The target is an anti-sigma factor antagonist from the Terrabacteria group.

Target sequence, possibly one domain of the protein: MGLEVNMCIKQDTVFTRFKGELDEMSVTDIRAKLCEILRKYDVKNIVFNMRDLSFMDSTGIGMIIGRYNQVKEKCGKIILCDLNQNIEKIIVMSGLLKICTLRDSEASARWFLGL

Starting nanobody, numbered sequentially along the chain: EVQLVESGGGLVQAGGSLRLSCAASGSISDAFIMGWYRQAPGKQRVVVASIFANGFTMYSNSVKGRFTISRDNAKNTVYLQMNSLKPEDTAVYYCWLLDISGGEYWGQGTQVTVSS

Predicted complex (target, then binder):
């Protein structure tokens, strides 16, 4: 089972929606695309929608962490939303909340960002 | 810049144990994740075990219960204790470090060969 990714840019925010497994097999393409979007476009925020994410390992967490400096330099935010119980446990236990914000949904993330 | 040097690899019989060490050239206290990847002949490099700055650990299903990752910040070293080794554990094992700024560092690799 692989990973499907949908990306959509609205104003200064890229919404990245995952379906499947976020692991070593899938992170390289996502990393490259997000890096380019943050460099090329006037985008400062990333919203990761994890509703359909069935698996995430430390490689996936590393991909998220790797975006932190690019976002921080633009005074933006990394938001994680629609977490299931297993993914939320990993996010909390890994300490990722030091650099990311949790919201219940994309709608909540939009309201938080003033979109 | 951080340099990572692995040691402890070698030839061991199935059922045996090895302990890998990864020494860092500088402080690992700013490392967000440290871990071990492995690459078997003809296969893609995959994560085996990871330890986070707060002590949280993650393991691949294939090694869970048999391998234990740990870190010693005073010695700037991360360890992988590998027990109950199987022939399918044969691979080059790479140390990996991701710092909080997103910097990614790799060791040169150490060969582990498990004979039946």
């Amino acid at each position: 089972m692989g990973l499907e990714v949908n990306m959509c840019i609205k104003q200064d925010t890229v919404f990245t929606r995952f379906k499947g497994e976020l692991d070593e097999m899938s992170v390289t393409d996502i990393r490259a695309k997000l890096c380019e979007i943050l460099r090329k476009y006037d985008v400062k925020n990333i919203v990761f929608n994890m509703r359909d994410l069935s698996f995430m390992d430390s490689t996936g967490i590393g991909m998220i962490i790797g975006r932190y400096n690019q976002v921080k330099e633009k005074c933006g935010k990394i938001i994680l939303c629609d977490l299931n119980q297993n993914i939320e446990k990993i996010i909390v236990m890994s300490g990722l909340l030091k650099i990311c914000t949790l919201r219940d949904s994309e709608a909540s993330a939009r309201w938080f960002l003033g979109l | 810049e951080v340099q990572l040097v692995e040691s402890g690899g070698g030839l061991v019989q199935a059922g045996g144990s090895l302990r890998l060490s990864c020494a860092a050239s500088g402080s690992i206290s700013d490392a967000f994740i440290m871990g071990w990847y492995r690459q078997a002949p003809g296969k893609q490099r995959v994560v085996v075990a990871s330890i986070f700055a707060n002590g949280f650990t993650m393991y691949s299903n294939s090694v869970k219960g048999r391998f234990t990752i740990s870190r010693d910040n005073a010695k700037n070293t991360v360890y992988l204790q590998m027990n109950s080794l199987k022939p399918e554990d044969t691979a080059v094992y790479y140390c990996w470090l991701l710092d909080i700024s997103g910097g990614e560092y790799w060791g040169q690799g150490t060969q582990v060969t498990v004979s039946s």

All structures and effects described here are predictions from a structural model and have not been measured.

## Variant 1: positions 50, 52 and 56

With aspartate in place of Ser50, tryptophan in place of Phe52 and leucine in place of Phe56, all in the binder's CDR2, predicted binding falls sharply from the baseline, here the starting design. No reliable complex emerges. In the baseline, Ser50 hydrogen-bonds to target Ser58, Phe52 lies against target Ser58, Ile61 and Ser94, and Phe56 covers target Met93 and Ser94. Changing charge and shape together probably disrupts this patch.

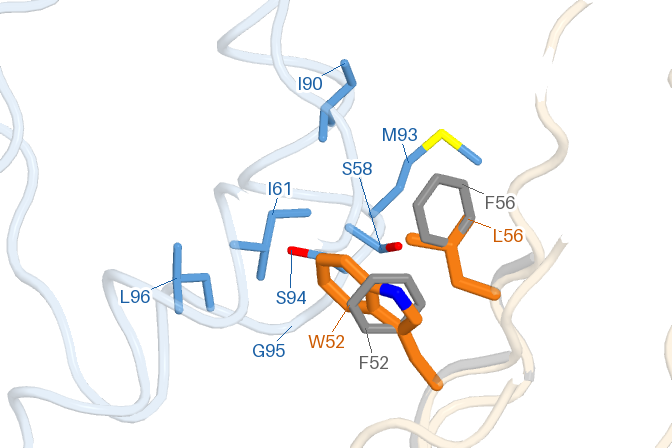
Trp52 and Leu56 overlaid on the earlier pose near target Ser58, Ile61, Met93 and Ser94, with old side chains gray, new ones orange and target residues blue. These views use one predicted model apiece and draw its polar contacts as dashes; only those that persist from model to model count as bonds in the text.

## Variant 2: positions 33 and 98

The binder bearing valine in place of Ile33 (CDR1) and phenylalanine in place of Leu98 (CDR3) is predicted to engage the target less tightly than the baseline does. The shorter Val33 only grazes target Ile65, while Phe98 keeps Ile65 but trades target Gly62 for Tyr68. The pose shifts, adding contacts with target Thr28, Arg31 and Lys98. These apparently fail to offset the loss of binder Tyr37's hydrogen bond to target Thr59 and Phe52's contact with target Ser58.

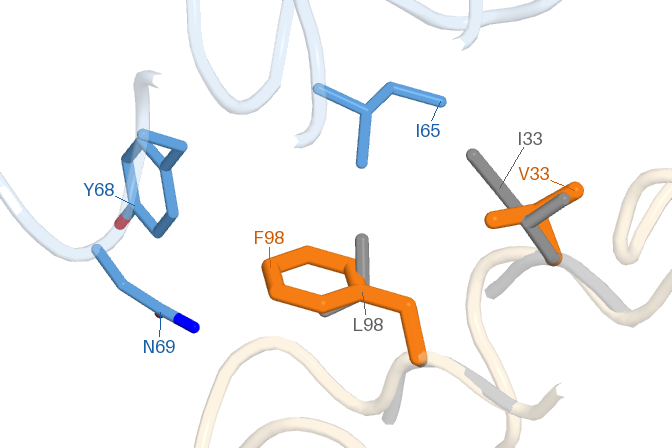
Phe98 and Val33 near target Ile65, Tyr68 and Asn69, with the old binder overlaid on the new pose.

## Variant 3: position 54

According to the prediction, the variant with aspartate in place of Asn54 (CDR2) binds far worse than the baseline. Asn54 hydrogen-bonds to the backbone of target Met93, whereas Asp54 merely brushes target Lys98. The two side chains are similar in shape, so the likely cause is chemical: an amide can donate a hydrogen bond to a backbone carbonyl, and a charged carboxylate cannot.

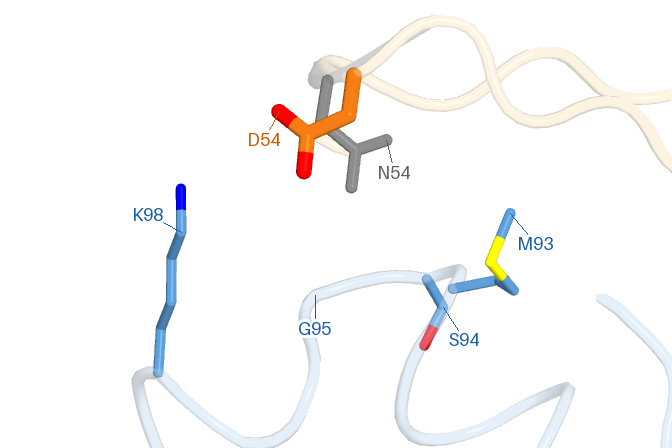
The swap to Asp54, with target Met93, Ser94, Gly95 and Lys98.

## Variant 4: positions 52 and 56

For tyrosine in place of Phe52 and threonine in place of Phe56, the computed change in binding is a large decrease. The variant has no dependable placement on the target. Tyrosine retains the ring that meets target Ile61, but threonine offers much less nonpolar surface to target Met93 and Ser94. This variant alone cannot separate the two effects.

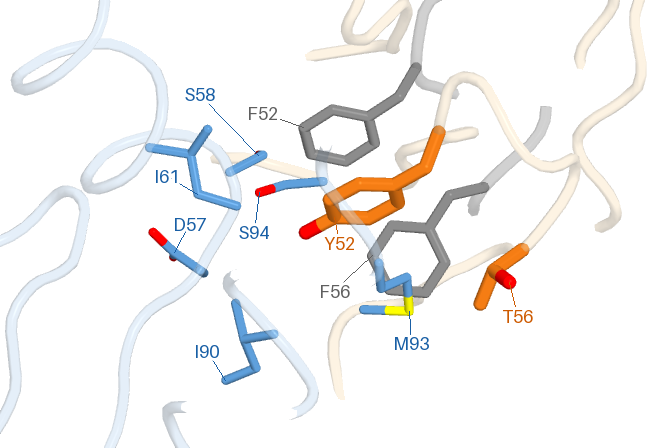
Tyr52 and Thr56, with target Ser58, Ile61, Ile90, Met93 and Ser94.

## Variant 5: positions 32 and 54

A binder carrying serine in place of Phe32 (CDR1) and threonine in place of Asn54 is expected to hold the target much less tightly than the baseline. Phe32 rests on target Ile65, but the small, polar Ser32 makes no lasting contact. Thr54 touches target Met93 without the backbone hydrogen bond, and binder Phe56 leaves target Ser94. A new backbone hydrogen bond from binder Gly102 to target Asn69 seems insufficient compensation.

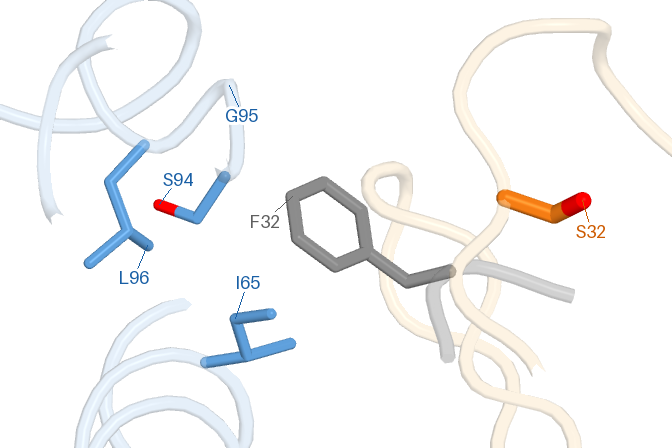
The swap to Ser32, with target Ile65, Ser94, Gly95 and Leu96.

## Variant 6: positions 33 and 98

In the model, the variant with proline in place of Ile33 and phenylalanine in place of Leu98 binds far worse than the baseline. Pro33 still meets target Ile65, but Phe98 loses it and only skims target Gly62, although binder Ile100 gains target Tyr68. The rigid ring may fit this helix face poorly, and proline may distort CDR1.

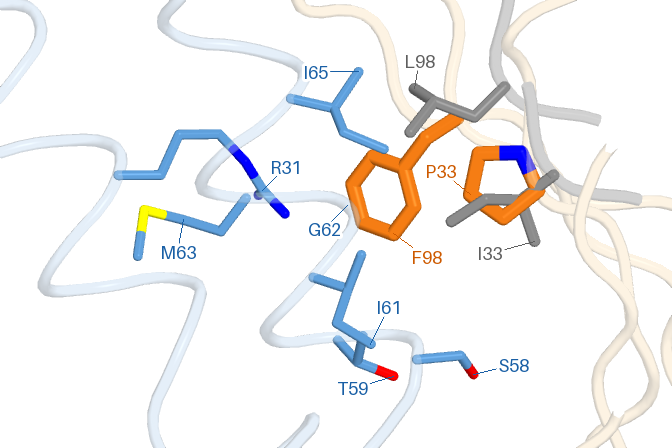
Phe98 and Pro33, with target Ile61, Gly62, Met63 and Ile65.

## Variant 7: positions 50, 52 and 56

Asparagine in place of Ser50, leucine in place of Phe52 and valine in place of Phe56 give a large decrease in predicted binding. The model settles on no clear arrangement. Leucine and valine are hydrophobic but smaller than the rings covering target Ile61, Met93 and Ser94, so hydrophobicity alone may be insufficient. Asparagine could also crowd target Ser58.

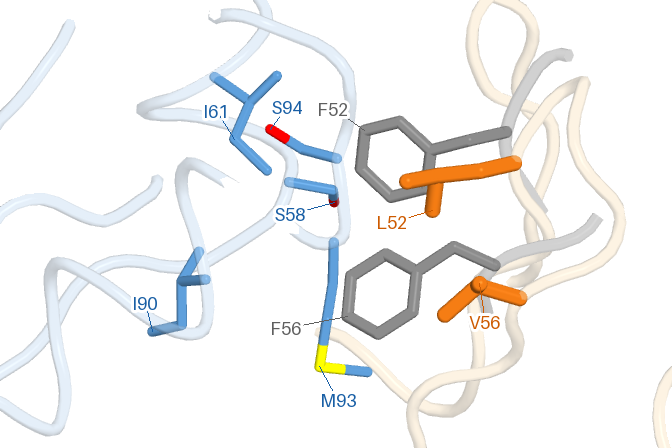
Leu52 and Val56, with target Ser58, Ile61, Met93 and Ser94.

## Variant 8: positions 52, 58 and 98

With methionine in place of Phe52, arginine in place of Met58 (CDR2) and glutamine in place of Leu98, the binder is modelled as engaging the target far less tightly than the baseline. Its position is uncertain. Binder Met58 had touched target Asp57, Ser58 and Ile90, and Leu98 had covered target Gly62 and Ile65. Putting polar groups at both sites while removing the ring at 52 plausibly costs too much nonpolar contact.

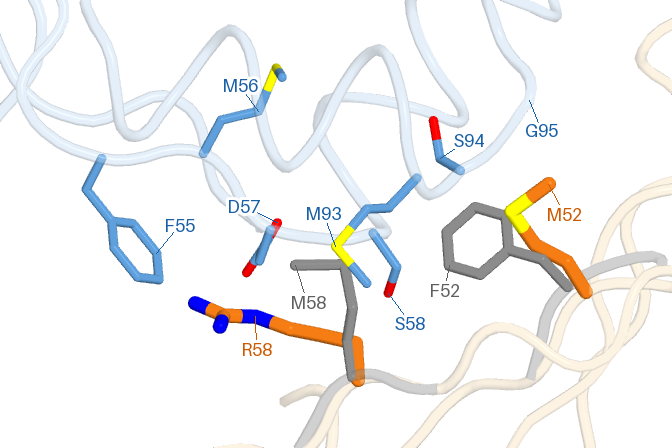
Arg58 and Met52 overlaid on the earlier pose, near target Asp57, Ser58, Met93 and Ser94.

## Variant 9: position 102

According to the prediction, the variant with serine in place of Gly102 (CDR3) binds better than the baseline. A marginal contact with target Gly66 gives way to an equally marginal one with target Asn69, and binder Asp30 gains a salt bridge to target Lys98. The local contacts explain little, though serine may steady the loop by being less flexible than glycine. This variant becomes the baseline.

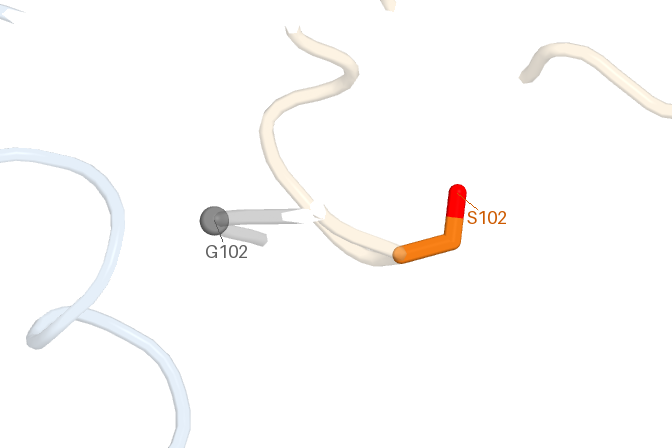
The swap to Ser102, with the old binder overlaid on the new pose and no target residue near enough to draw.

## Variant 10: positions 52, 98 and 99

For tyrosine in place of Phe52, isoleucine in place of Leu98 and threonine in place of Asp99 (CDR3), the predicted change in binding is an increase. Tyr52 keeps target Ile61 and Ser94 and now hydrogen-bonds to target Ser58. Ile98 preserves the contacts with target Gly62 and Ile65, and Thr99 grazes Ile65, where Asp99 had no steady partner. Binder Phe32 gains target Leu96 and binder Ile33 gains target Ile61, while the Asp30 salt bridge and binder Met58's contact with target Ser58 disappear.

No single swap can be credited, but the tolerance of Tyr52 points to Thr56 as the likelier problem in variant 4. All three swaps enter the baseline.

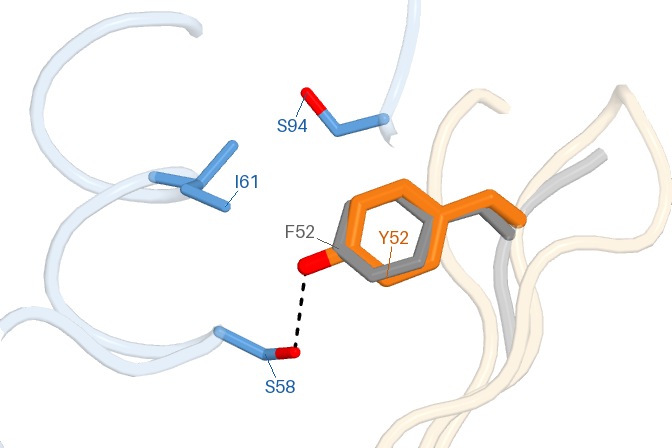
The swap to Tyr52, with target Ser58, Ile61 and Ser94.

## Variant 11: position 33

The binder bearing tryptophan in place of Ile33 is predicted to engage the target much less tightly than the baseline does. No credible complex is found. Ile33 fits against target Ile61 and Ile65, which sit one helical turn apart, and the much larger indole probably has no room there.

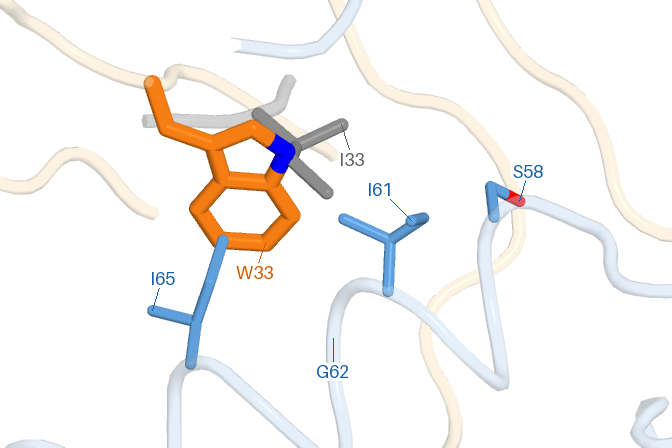
The swap to Trp33, with target Ser58, Ile61, Gly62 and Ile65.

## Variant 12: positions 32, 52 and 56

In the model, the variant with tyrosine in place of Phe32, arginine in place of Tyr52 and tyrosine in place of Phe56 binds far worse than the baseline. Its orientation is unresolved. Arginine brings a charge to the site beside target Ile61, a plausible liability. The added hydroxyls may also suit their surroundings poorly, since Phe32 lay among target Ile65, Ser94, Gly95 and Leu96, and Phe56 against target Met93.

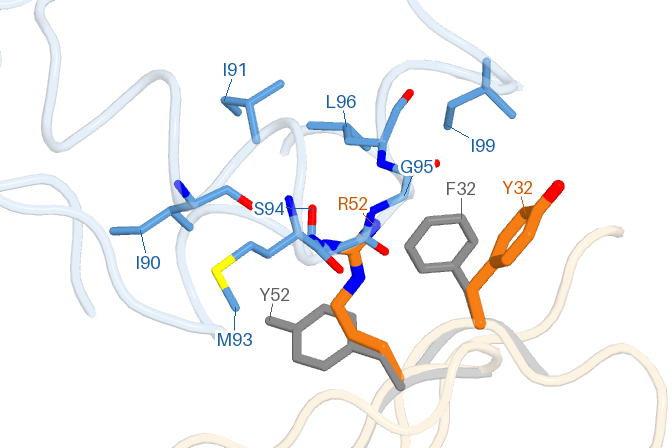
Tyr32 and Arg52 overlaid on the earlier pose, near target Met93, Ser94, Gly95 and Leu96.

## Variant 13: positions 32, 50 and 101

With glutamate in place of Phe32, asparagine in place of Ser50 and asparagine in place of Ser101 (CDR3), computed binding decreases steeply. The binder finds no reliable seat. Ser101 had only brushed target Asn69, so the likelier causes are a carboxylate beside target Ile65 and Leu96, or disruption of Ser50's hydrogen bond to target Ser58.

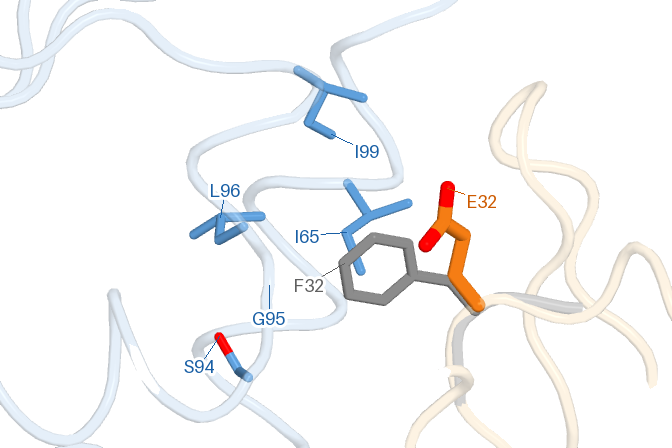
Glu32 overlaid on the earlier pose, near target Ile65, Leu96 and Ile99.

## Variant 14: positions 100 and 103

A binder carrying phenylalanine in place of Ile100 and isoleucine in place of Gly103, both in CDR3, is expected to hold the target more tightly than the baseline. Ile100 lay against target Tyr68 and Ile99, whereas Phe100 touches these and target Lys98 only lightly. Position 103 has no steady contact before or after. Binder Phe32 gains target Ile99, and binder Trp96 loses target Ser58. These contacts do not clearly explain the gain, which may reflect loop shape. Both swaps join the baseline.

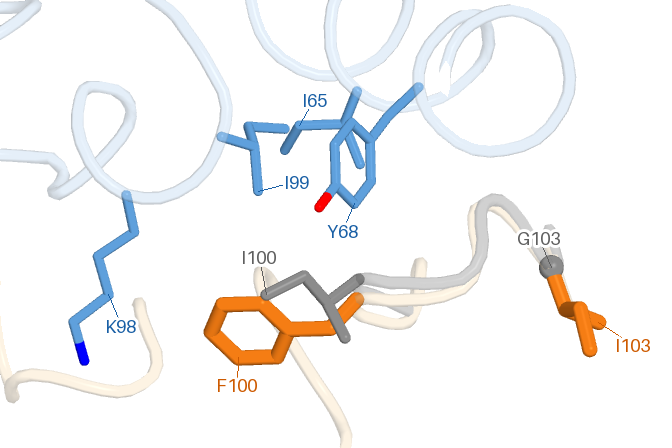
Phe100 and Ile103, with target Ile65, Tyr68, Lys98 and Ile99.

## Variant 15: positions 32, 100 and 102

According to the prediction, the variant with tryptophan in place of Phe32, isoleucine in place of Phe100 and glycine in place of Ser102 binds worse than the baseline. Trp32 keeps the ring's contacts and adds a hydrogen bond to the backbone of target Ser94, while Ile100 only skims target Ile65 and Tyr68. In the current baseline, Ser102 lies against target Gly66 and hydrogen-bonds to the backbone of target Ile65 and Asn69. Glycine forfeits those bonds, a plausible cause consistent with variant 9. Binder Gln44 also loses contact with target Glu24.

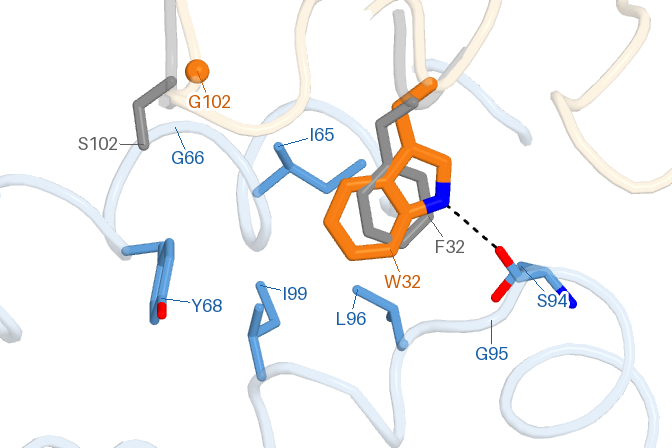
Trp32 and Gly102, with target Ile65, Gly66, Ser94 and Leu96.

## Variant 16: positions 52 and 56

For lysine in place of Tyr52 and tyrosine in place of Phe56, the modelled change in binding is a large decrease. No well-defined complex results. Lysine replaces the ring against target Ile61 with a flexible, charged chain, and may not reproduce the hydrogen bond to target Ser58. As in variant 12, Tyr56 accompanies a positive charge at 52, so its own effect is unknown.

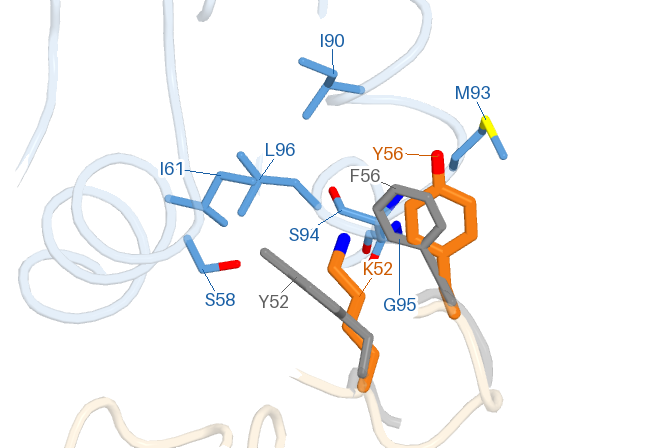
Lys52 and Tyr56 overlaid on the earlier pose, near target Ser58, Ile61, Met93 and Ser94.

## Variant 17: positions 52, 54 and 56

The binder bearing glutamine in place of Tyr52, lysine in place of Asn54 and glutamine in place of Phe56 is predicted to engage the target far less tightly than the baseline does. The model cannot place it with confidence. Long polar chains probably replace neither the rings over target Ile61, Met93 and Ser94 nor the short amide bonded to the Met93 backbone.

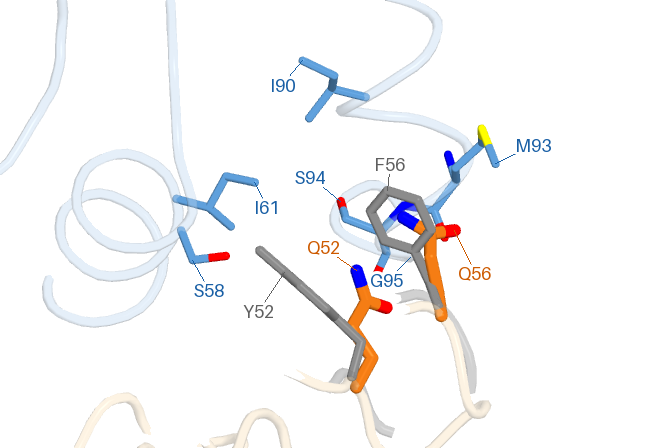
Gln52 and Gln56 overlaid on the earlier pose, near target Ser58, Ile61, Met93 and Ser94.

## Variant 18: position 99

In the model, the variant with isoleucine in place of the binder's Thr99 binds far worse than the baseline. Either side chain only grazes target Ile65, and the one loss elsewhere is binder Gln44's contact with target Glu24. The contacts do not account for so large a drop. A polar side chain may better suit the conformation of CDR3.

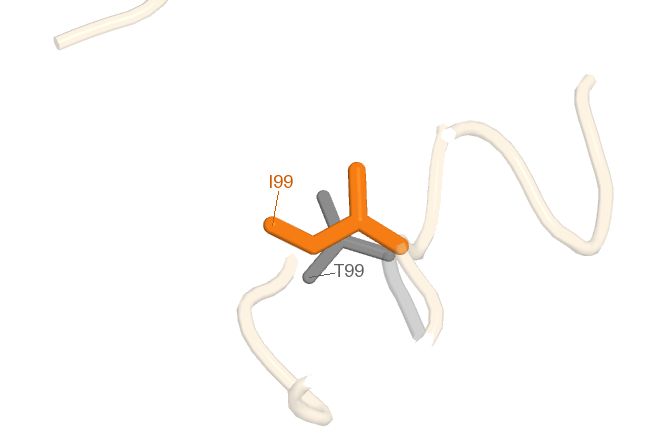
The swap to Ile99 in the binder, with no target residue near enough to draw.

## Variant 19: positions 33, 56 and 100

Proline in place of Ile33, alanine in place of Phe56 and asparagine in place of Phe100 give a large decrease in predicted binding. No trustworthy binding mode emerges. The swaps shrink the side chains facing target Ile61 and Ile65, target Met93 and Ser94, and, more loosely, target Tyr68. Their combined loss of nonpolar surface is a likely cause.

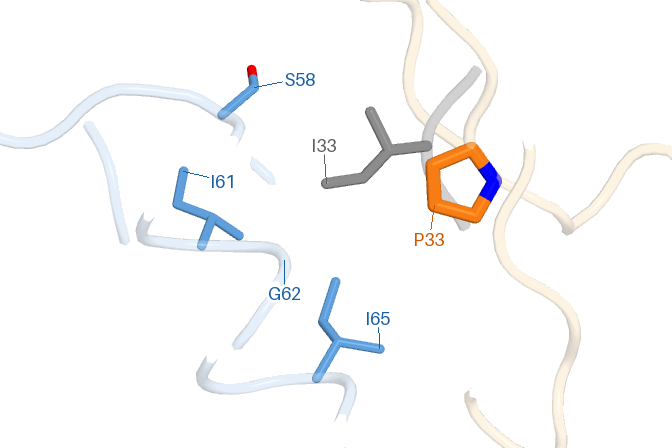
Pro33 overlaid on the earlier pose, near target Ser58, Ile61, Gly62 and Ile65.

## The resulting design

Variant 14 is the best design overall, with a confidently modelled interface and predicted binding far better than the start. It carries Tyr52, Ile98, Thr99, Phe100, Ser102 and Ile103.

Final sequence: EVQLVESGGGLVQAGGSLRLSCAASGSISDAFIMGWYRQAPGKQRVVVASIYANGFTMYSNSVKGRFTISRDNAKNTVYLQMNSLKPEDTAVYYCWLITFSSIEYWGQGTQVTVSS

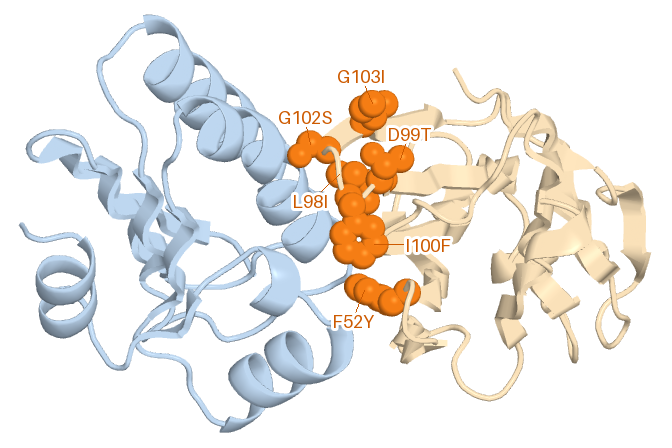
The whole final complex, with the target pale blue, the binder pale orange and side chains that differ from the start shown as orange spheres.

## What the target wants from a binder

The predictions favor well-fitted nonpolar side chains around target Ile61, Gly62 and Ile65: isoleucine at binder position 33, isoleucine or leucine at 98, and phenylalanine at 32, which also reaches target Leu96 and Ile99. In CDR2 they favor tyrosine or phenylalanine at 52, against target Ile61 and Ser94, phenylalanine at 56, over target Met93, and methionine at 58, beside target Ile90. Every variant replacing Phe56 loses a reliable complex, although that swap never occurs alone.

Uncharged polar groups supply the favored hydrogen bonds: binder Ser50 and Tyr52 to target Ser58, Asn54 to the target's Met93 backbone, and Ser102 to the target helix at Ile65 and Asn69. The unchanged framework contributes Tyr37, bonded to target Thr59, Gln44, bonded to the backbone of target Glu24, and Val47, against target Asp57.

Single swaps argue most directly against aspartate at binder position 54, tryptophan at 33 and isoleucine at 99. With less certainty, combined swaps argue against charged or non-aromatic side chains at 32 and 52, smaller ones at 56, larger ones at 50, proline at 33 and phenylalanine at 98.